A protein surface that mixes flexible nonpolar side chains with acidic groups and exposed backbone poses a problem of balance. A binder gains by displacing water from the nonpolar parts, but pays for each polar group it buries without a partner. The site considered here, formed by helices, strands and loops of an ABM domain-containing protein from Alphaproteobacteria, presents this problem to a nanobody. All structures and binding effects below are model predictions, and experiments might show otherwise.

The target sequence is: MKTLLLFTLINLSGAGAAFAETCGTVKDDTATTAEIVEFRLVDGATQEQFLASAQATTEYLCETDGFVRRSLSRDETGLWTDYVEWTSAELAKTAAEAAMQREDMMPFMMAIDPETISLRYADISTIE

The starting nanobody is: QVQLVESGGGLVQPGGSLRLSCAASGITSDRYIEGWYRQAPGKQRELVARSSDDGDTIYADSVKGRFTISRDNDKSTVYLQMNSLKPEDTAVYYCNIVNVSDFWYSGKVSWGQGTQVTVSS

The two are predicted to dock like this:
């Protein structure tokens, strides 16, 4: 006899209400620009230490004008994607330039193979 | 543009030591990341050792405990001390320096001709 497990409760509140966010709550949803960075880690950098270094960048992003949200992912080949949503491309570029001077960004950059970096900006479209 | 000249390679017996040097010019920032890479015939170039201006280091697992990266800021020179050398360390060794201001936007790293290291009994 197969036991059917039926989920009778569908949470219809906002999509981000039950999920962890980088800054605790979802920022303004007027994001217009995606900053999309792809890269591989250098040999000797562990995923655990890399994620810790990425977490250390969180306080900067949360206090940065124009930041909306961030998702960090890795595929089965070891290609990472750092996907960040911004209110404008200009604010994204300003934030990136300022970040490069911070000491707390160095461990994050040290783990990344610069020859594998791909950076692009894209306009965000809403799909219902 | 950063210009790099590697030296100090040679032929050495297993268990021996070598010290590679990388003379750099054209560094325009006080924030930079340097590294040593190697490429064996028919293989991809791989990171060996990396350090930052703050002194943080990363080593490839295959060289941990045997190789040490260091720098002499007065001479704009980066070193790789290689101890307990093995035949599998045979490769052309390259150095690289990346200004932090260019890190996300450079998309391409310049390489010199490298220095050959051969570990053979």
């Amino acid at each position: 006899m197969k036991t059917l497990l039926l989920f009778t409760l569908i949470n219809l509140s906002g999509a981000g209400a039950a999920f962890a966010e980088t800054c605790g709550t979802v920022k303004d949803d007027t994001a217009t620009t995606a900053e999309i960075v792809e890269f591989r880690l250098v040999d000797g950098a562990t995923q655990e230490q890399f994620l810790a270094s990425a977490q250390a960048t969180t306080e900067y992003l949360c206090e940065t004008d124009g930041f909306v949200r961030r998702s960090l992912s890795r595929d089965e080949t070891g290609l990472w994607t750092d996907y960040v949503e911004w209110t404008s491309a200009e604010l994204a570029k300003t934030a990136a330039e300022a970040a490069m001077q911070r000491e707390d960004m160095m461990p994050f950059m040290m783990a990344i193979d610069p020859e594998t970096i791909s950076l692009r900006y894209a306009d965000i479209s809403t799909i219902e | 543009q950063v210009q790099l000249v590697e030296s100090g390679g040679g032929l050495v017996q297993p268990g021996g030591s070598l010290r590679l040097s990388c003379a750099a010019s054209g560094i325009t920032s006080d924030r930079y990341i340097e590294g040593w890479y190697r490429q064996a015939p028919g293989k991809q170039r791989e990171l060996v050792a990396r350090s930052s201006d703050d002194g943080d280091t990363i080593y490839a697992d295959s060289v941990k405990g045997r190789f040490t990266i260091s720098r002499d800021n007065d001479k704009s020179t980066v070193y790789l001390q290689m101890n307990s050398l093995k035949p599998e360390d045979t490769a052309v060794y390259y150095c690289n320096i990346v200004n932090v201001s260019d890190f996300w936007y450079s998309g391409k790293v310049s390489w010199g001709q490298g220095t050959q290291v051969t570990v053979s009994s």

Numbering is sequential along each chain and follows no antibody scheme. Every mutation is in the binder, and each mutant is built from and compared with the current lead, initially the starting nanobody.

It seems that I58->P/V109->I, when placed in the current lead, is inconsequential for predicted binding. In CDR2, I58 lies against target V42, G44 and M110, whereas proline keeps only M110. In CDR3, isoleucine covers target P114 and E115 just as valine does. Binder R31 also loses a hydrogen bond to the backbone of target Q101. The lost contacts appear dispensable, but the mutant offers no gain and is set aside.

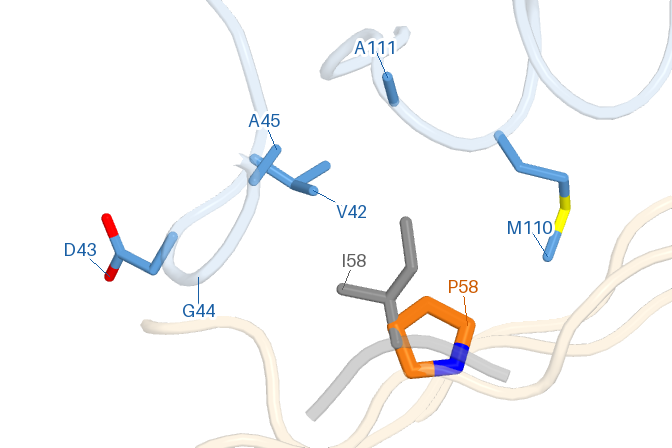
I58->P beside target V42, G44 and M110, with the old side chain gray, the new one orange and target residues blue. Dashes in these pictures mark polar contacts in a single prediction; a bond that most other predictions lack is treated as absent in the text.

The model output for E34->M/D56->L is improved binding to the target. Binder D56 only grazes the helical target residues M106, P107 and M110, while leucine settles against them, plausibly because a hydrocarbon can cover this patch without the cost of dehydrating a carboxylate. Binder Y105 also gains contact with target M100. Position 34 has no stable target contact before or after, although an indirect contribution cannot be excluded. Both mutations are carried forward.

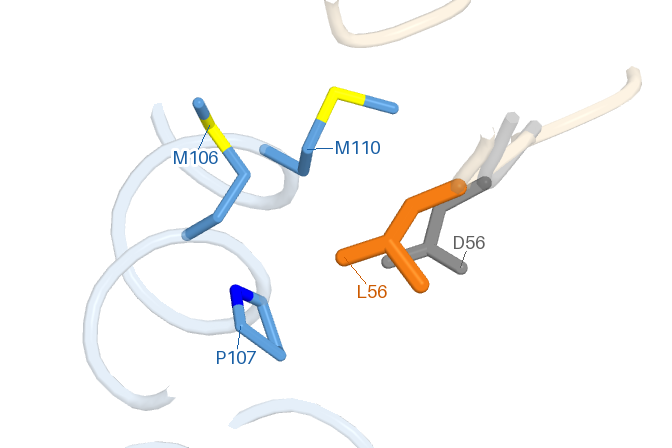
D56->L with target M106, P107 and M110.

In this binder, R50->G/S52->H/Y105->L is predicted to reduce binding sharply. Binder R50 rests on target V42 and M110 and hydrogen bonds to the backbone of M110 and I112, nearly all of which glycine gives up. Histidine at 52 keeps target M106 but loses M110, and leucine at 105 loses the tyrosine's hold on target M100 and L119. Removing the backbone anchor is a likely cause, though the effects cannot be separated. The current lead stays.

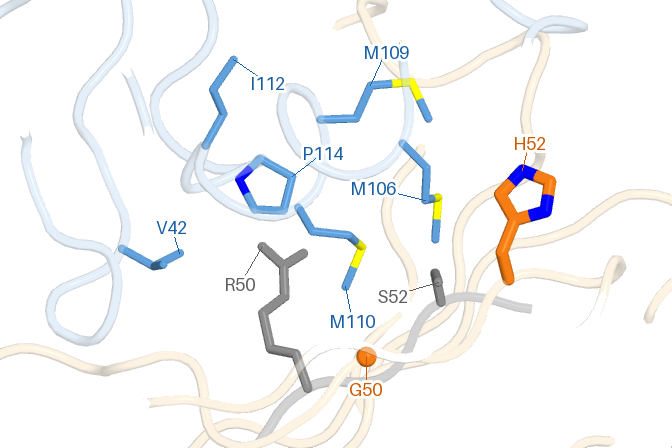
R50->G/S52->H near target V42, M106, M110 and I112.

Placed in the current lead, S52->D/F103->L/Y105->R appears unfavorable to modelled binding and is not kept. Binder F103 spans target M109, I112, P114 and I117, whereas leucine reaches only M100 and M109. Arginine at 105 finds no lasting partner in place of target M100 and L119. Aspartate at 52 preserves the serine's contacts but sets a charge against target M106 and M110. Both reduced nonpolar coverage and charge burial may contribute.

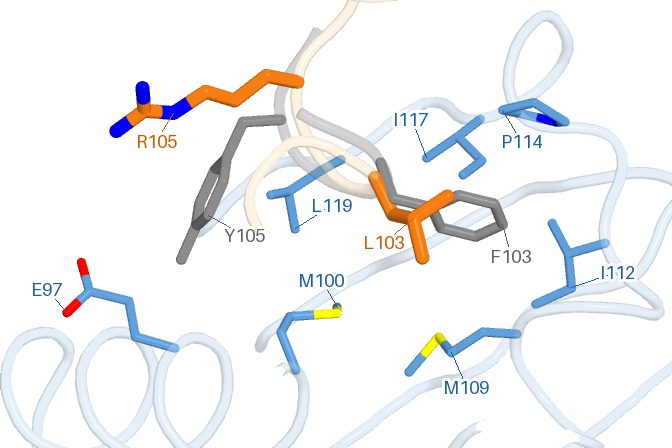
F103->L/Y105->R among target M100, M109, I112, P114, I117 and L119.

For D53->N/D102->T/K108->A, the model returns improved binding. Each mutation removes a charge, yet the local contacts explain little: position 53 still skims target M106, T102 newly brushes target M100, and position 108 remains without a steady partner. The clearest gain is at binder R31, which now hydrogen bonds to the backbone of target M100 and R102 and leans on Q101, while binder I33 and W104 lose target M109. The benefit may therefore come from loop repositioning. This mutant becomes the current lead.

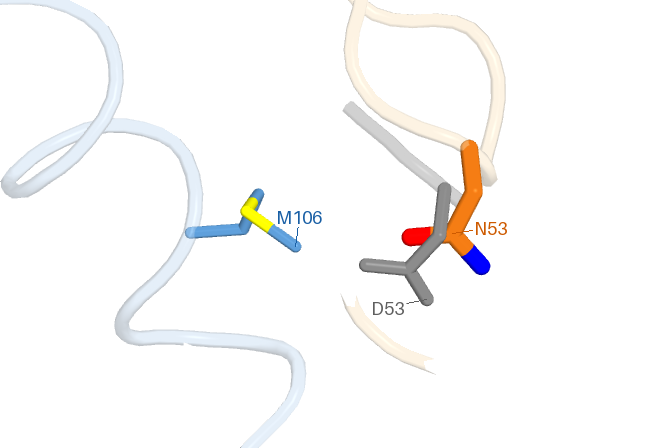
D53->N next to target M106.

In this nanobody, I33->F/L56->Y/V109->I lowers predicted binding. Phenylalanine at 33 adds target M109 to M106 and M110, tyrosine at 56 keeps target P107 and M110 but leaves M106, and position 109 retains its partners. Elsewhere, binder R31, R50 and Y105 lose contact with target Q101, V42 and M100, respectively. Two new rings on the same helix may crowd the interface, and the mutant is discarded.

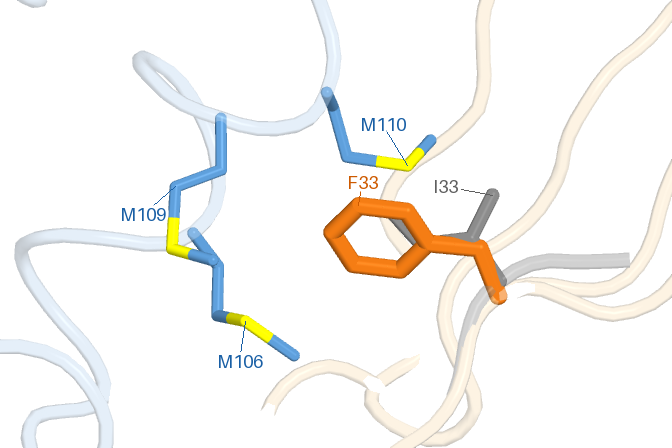
I33->F with target M106, M109 and M110.

It seems that D54->N/V98->T makes no real difference to computed binding. Binder D54 scarcely reaches target M106, while asparagine lies against it and hydrogen bonds to target E103. Threonine at 98, similar in shape to valine, maintains the contact with target P114. An exposed hydrogen bond may gain little over the bonds to water it replaces. Neither mutation is adopted.

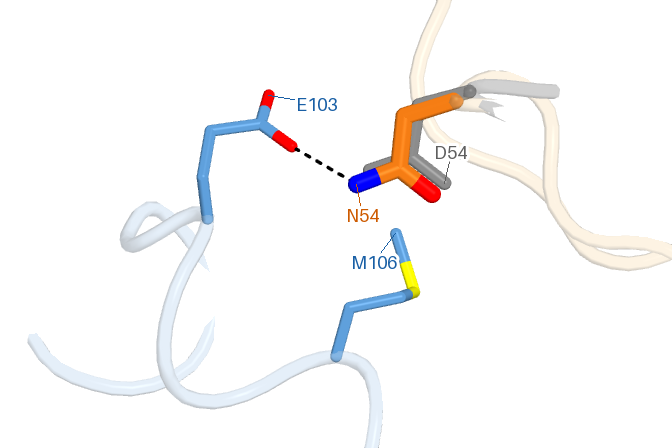
D54->N beside target E103 and M106.

The prediction for R31->S/I33->F/S101->D is essentially unaltered binding, so the current lead stands. Serine at 31 forfeits the arginine's backbone hydrogen bonds and its contact with target Q101. Meanwhile, aspartate turns a marginal contact at 101 into a hydrogen bond with Q101, and binder F33 again adds target M109. Gains and losses may cancel, and phenylalanine at 33 is evidently tolerable in some settings.

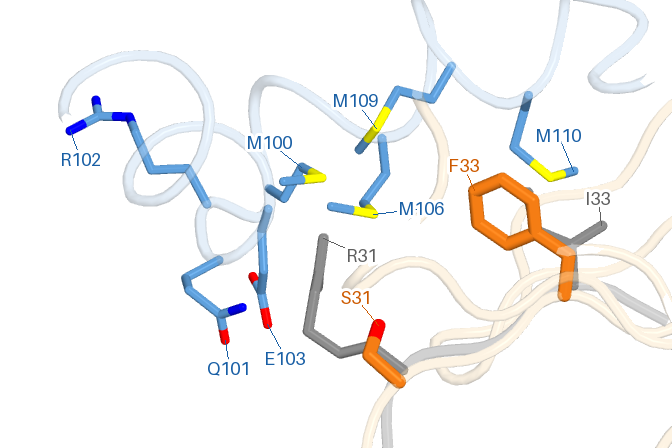
R31->S/I33->F near target M100, Q101, R102, M106, M109 and M110.

In this binder, I33->Y/S51->F/L56->T is expected to reduce binding. Tyrosine at 33 retains target M110 but loses M106, and phenylalanine at 51 gives up the serine's faint contact with M110. Threonine at 56 disengages from target M106, P107 and M110, and binder S52 also leaves M106. Uncovering this nonpolar helix face probably explains the decline, and the mutations are dropped.

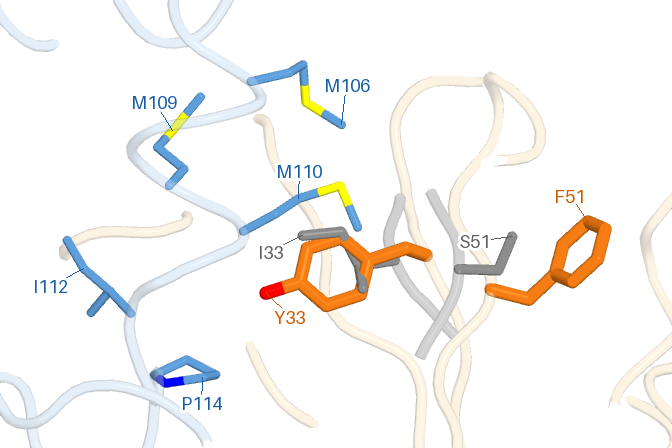
I33->Y/S51->F with target M106, M109 and M110.

When introduced into the current lead, I33->D/R50->W/F103->R seems highly unfavorable to predicted binding and is rejected. The model cannot place this mutant reliably, so its contacts are unknown. Chemically, it puts charges where I33 and F103 meet nonpolar target residues and removes the arginine that bonds to the backbone of target M110 and I112. Any of these changes could be damaging.

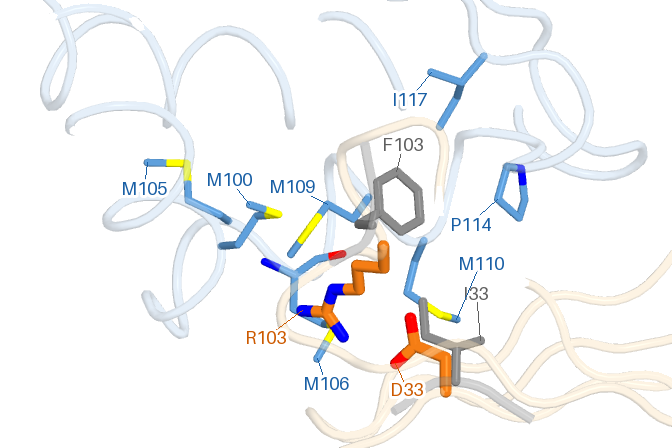
I33->D/F103->R, laid onto the pose of the current lead, near target M106, M109, M110, P114 and I117.

The model output for L56->V/Y59->R is about the same binding as before. Valine at 56 loses target P107 but still covers M106 and M110, suggesting that a smaller aliphatic group suffices. Position 59 stays at the fringe of target D43 and G44, and arginine forms no salt bridge there, although binder A60 now meets D43. The current lead is retained.

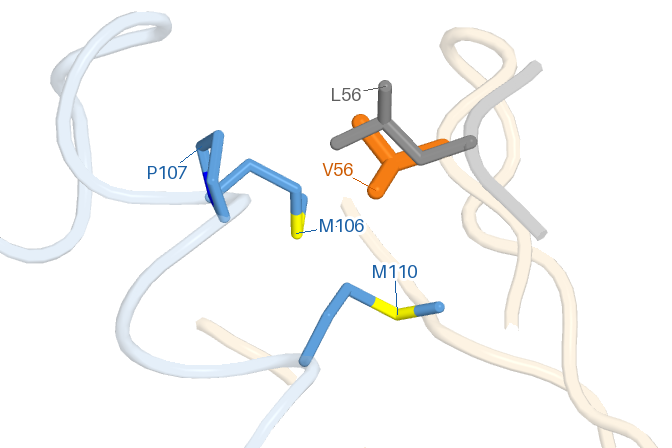
L56->V against target M106, P107 and M110.

In this nanobody, S101->N/W104->Y does not appreciably alter predicted binding. Asparagine at 101 gains a hydrogen bond to target Q101, which serine hardly reaches. Tyrosine at 104 keeps target V37, M100 and I117 but loses F108 and I112. Either the smaller ring is adequate or the new bond compensates for it. Neither change is carried forward.

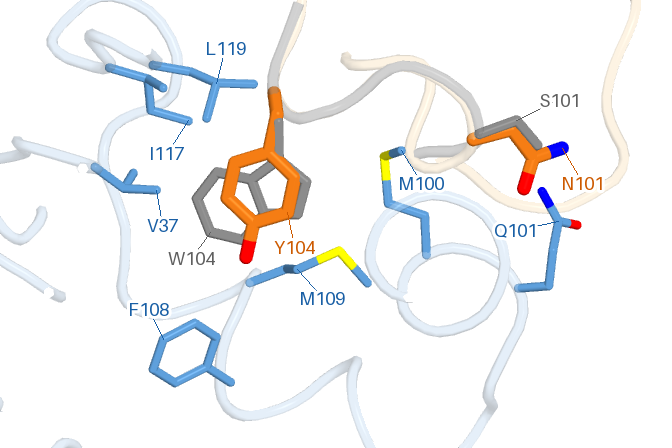
S101->N/W104->Y among target V37, M100, Q101, F108 and I117.

It appears that S52->F/N53->Q/I58->V is inconsequential for modelled binding, leaving the current lead in place. Phenylalanine at 52 meets target M106 and M110 as serine does, and glutamine at 53 loses a slight contact with M106. Valine at 58, like proline earlier, releases target V42 and G44, again suggesting that these contacts matter little. Binder R31 trades its bond to the backbone of target R102 for a salt bridge with E103.

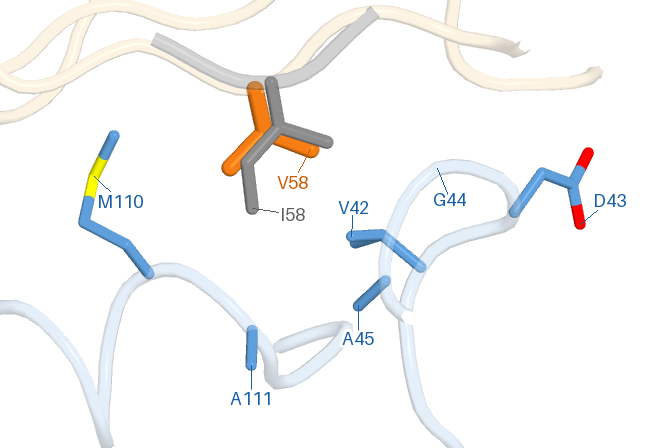
I58->V near target V42, G44 and M110.

For R31->H/V100->I/V109->H, the model predicts impaired binding. Histidine at 31 loses the bonds to the backbone of target M100 and R102, while isoleucine at binder position 100 adds target M100 to M106 and M109. Histidine at 109 keeps target P114 but leaves E115, and binder W111 loses its hydrogen bond to E115. Since an earlier mutant tolerates losing R31, the disturbance around E115 may be important here. The mutant is not retained.

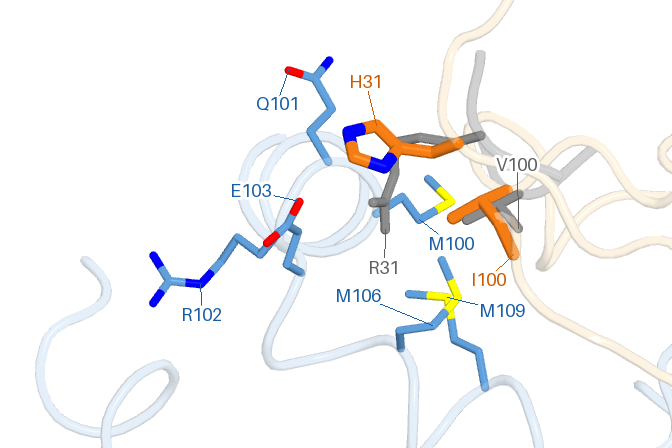
R31->H/V100->I with target M100, Q101, R102, E103, M106 and M109.

In this binder, R31->V/V98->F/F103->V weakens computed binding and is set aside. Valine at 31 exchanges the backbone hydrogen bonds for contact with target M106, and phenylalanine at 98 still reaches only target P114. Valine at 103 holds target P114 and I117 but loses M109 and I112. As with leucine at this position, a smaller side chain seems unable to span the surface that the ring covers, although the other mutations may share the cost.

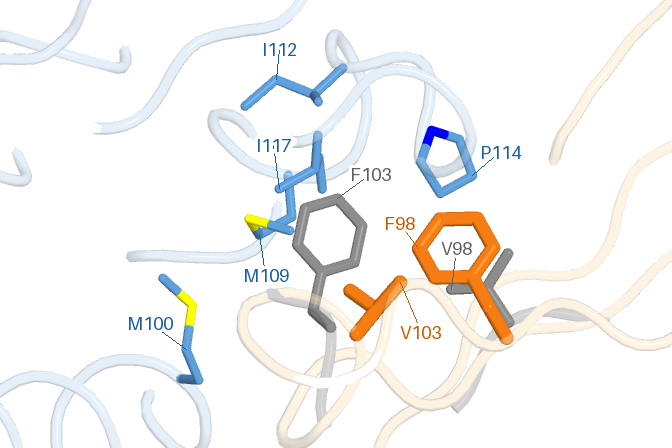
V98->F/F103->V beside target M109, I112, P114 and I117.

It seems that S52->L/S101->F, placed in the current lead, is unfavorable to predicted binding. Leucine at 52 keeps target M106 and M110, and phenylalanine at 101 engages target M100 and Q101 more fully than serine. However, binder I33 loses target M106, and binder R31 shifts from target Q101 and R102 toward E103 and M106. Neighbors may be displaced, but bulk at 52 alone is a poor explanation, given that phenylalanine is tolerated there. These mutations are not kept.

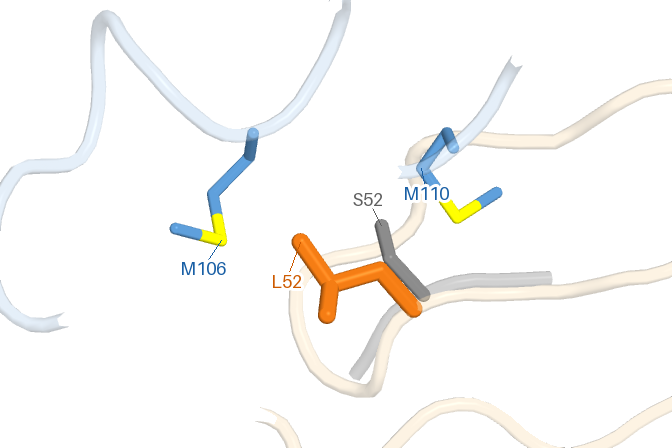
S52->L with target M106 and M110.

The best design overall carries E34->M/D53->N/D56->L/D102->T/K108->A. It is predicted to bind far better than the starting nanobody, and its interface is modelled with confidence.

Its sequence is: QVQLVESGGGLVQPGGSLRLSCAASGITSDRYIMGWYRQAPGKQRELVARSSNDGLTIYADSVKGRFTISRDNDKSTVYLQMNSLKPEDTAVYYCNIVNVSTFWYSGAVSWGQGTQVTVSS

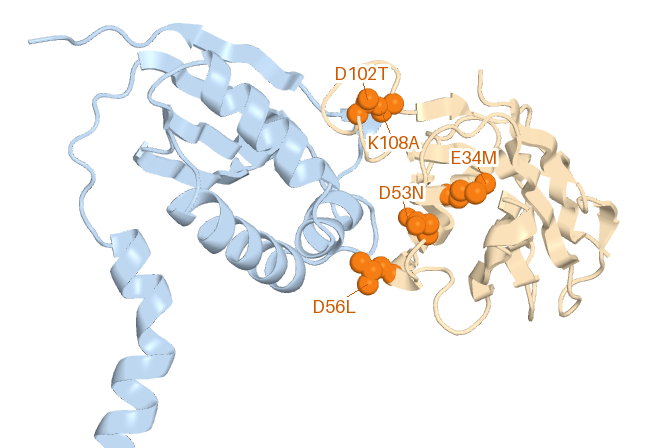
The final complex, with the target pale blue, the binder pale orange and side chains that differ from the start as orange spheres.

Taken together, the predictions favor broad nonpolar coverage of this target, secured by hydrogen bonds to its backbone, although no mutation is tested alone. The helix face bearing target M106, P107 and M110 is well served by aliphatic side chains, with isoleucine at binder position 33 and leucine or valine at 56. The adjoining surface around target M100, M109, I112, I117 and L119 favors aromatic residues in CDR3: phenylalanine at 103, tryptophan or perhaps tyrosine at 104, and tyrosine at 105. Binder R50 supplies the backbone anchor at target M110 and I112, while binder V109 and W111 hold the edge at target E115. Binder R31 adds further backbone bonds but, like I58, is replaceable in some combinations.

The predictions disfavor combinations that put charges against the nonpolar patches, remove binder R50, replace the rings at 103 or 105, or uncover target M106. Extra bulk or an added peripheral hydrogen bond brings no evident gain in predicted binding, whereas both improving mutants replace charged binder residues with neutral ones and leave the aromatic residues and R50 in place.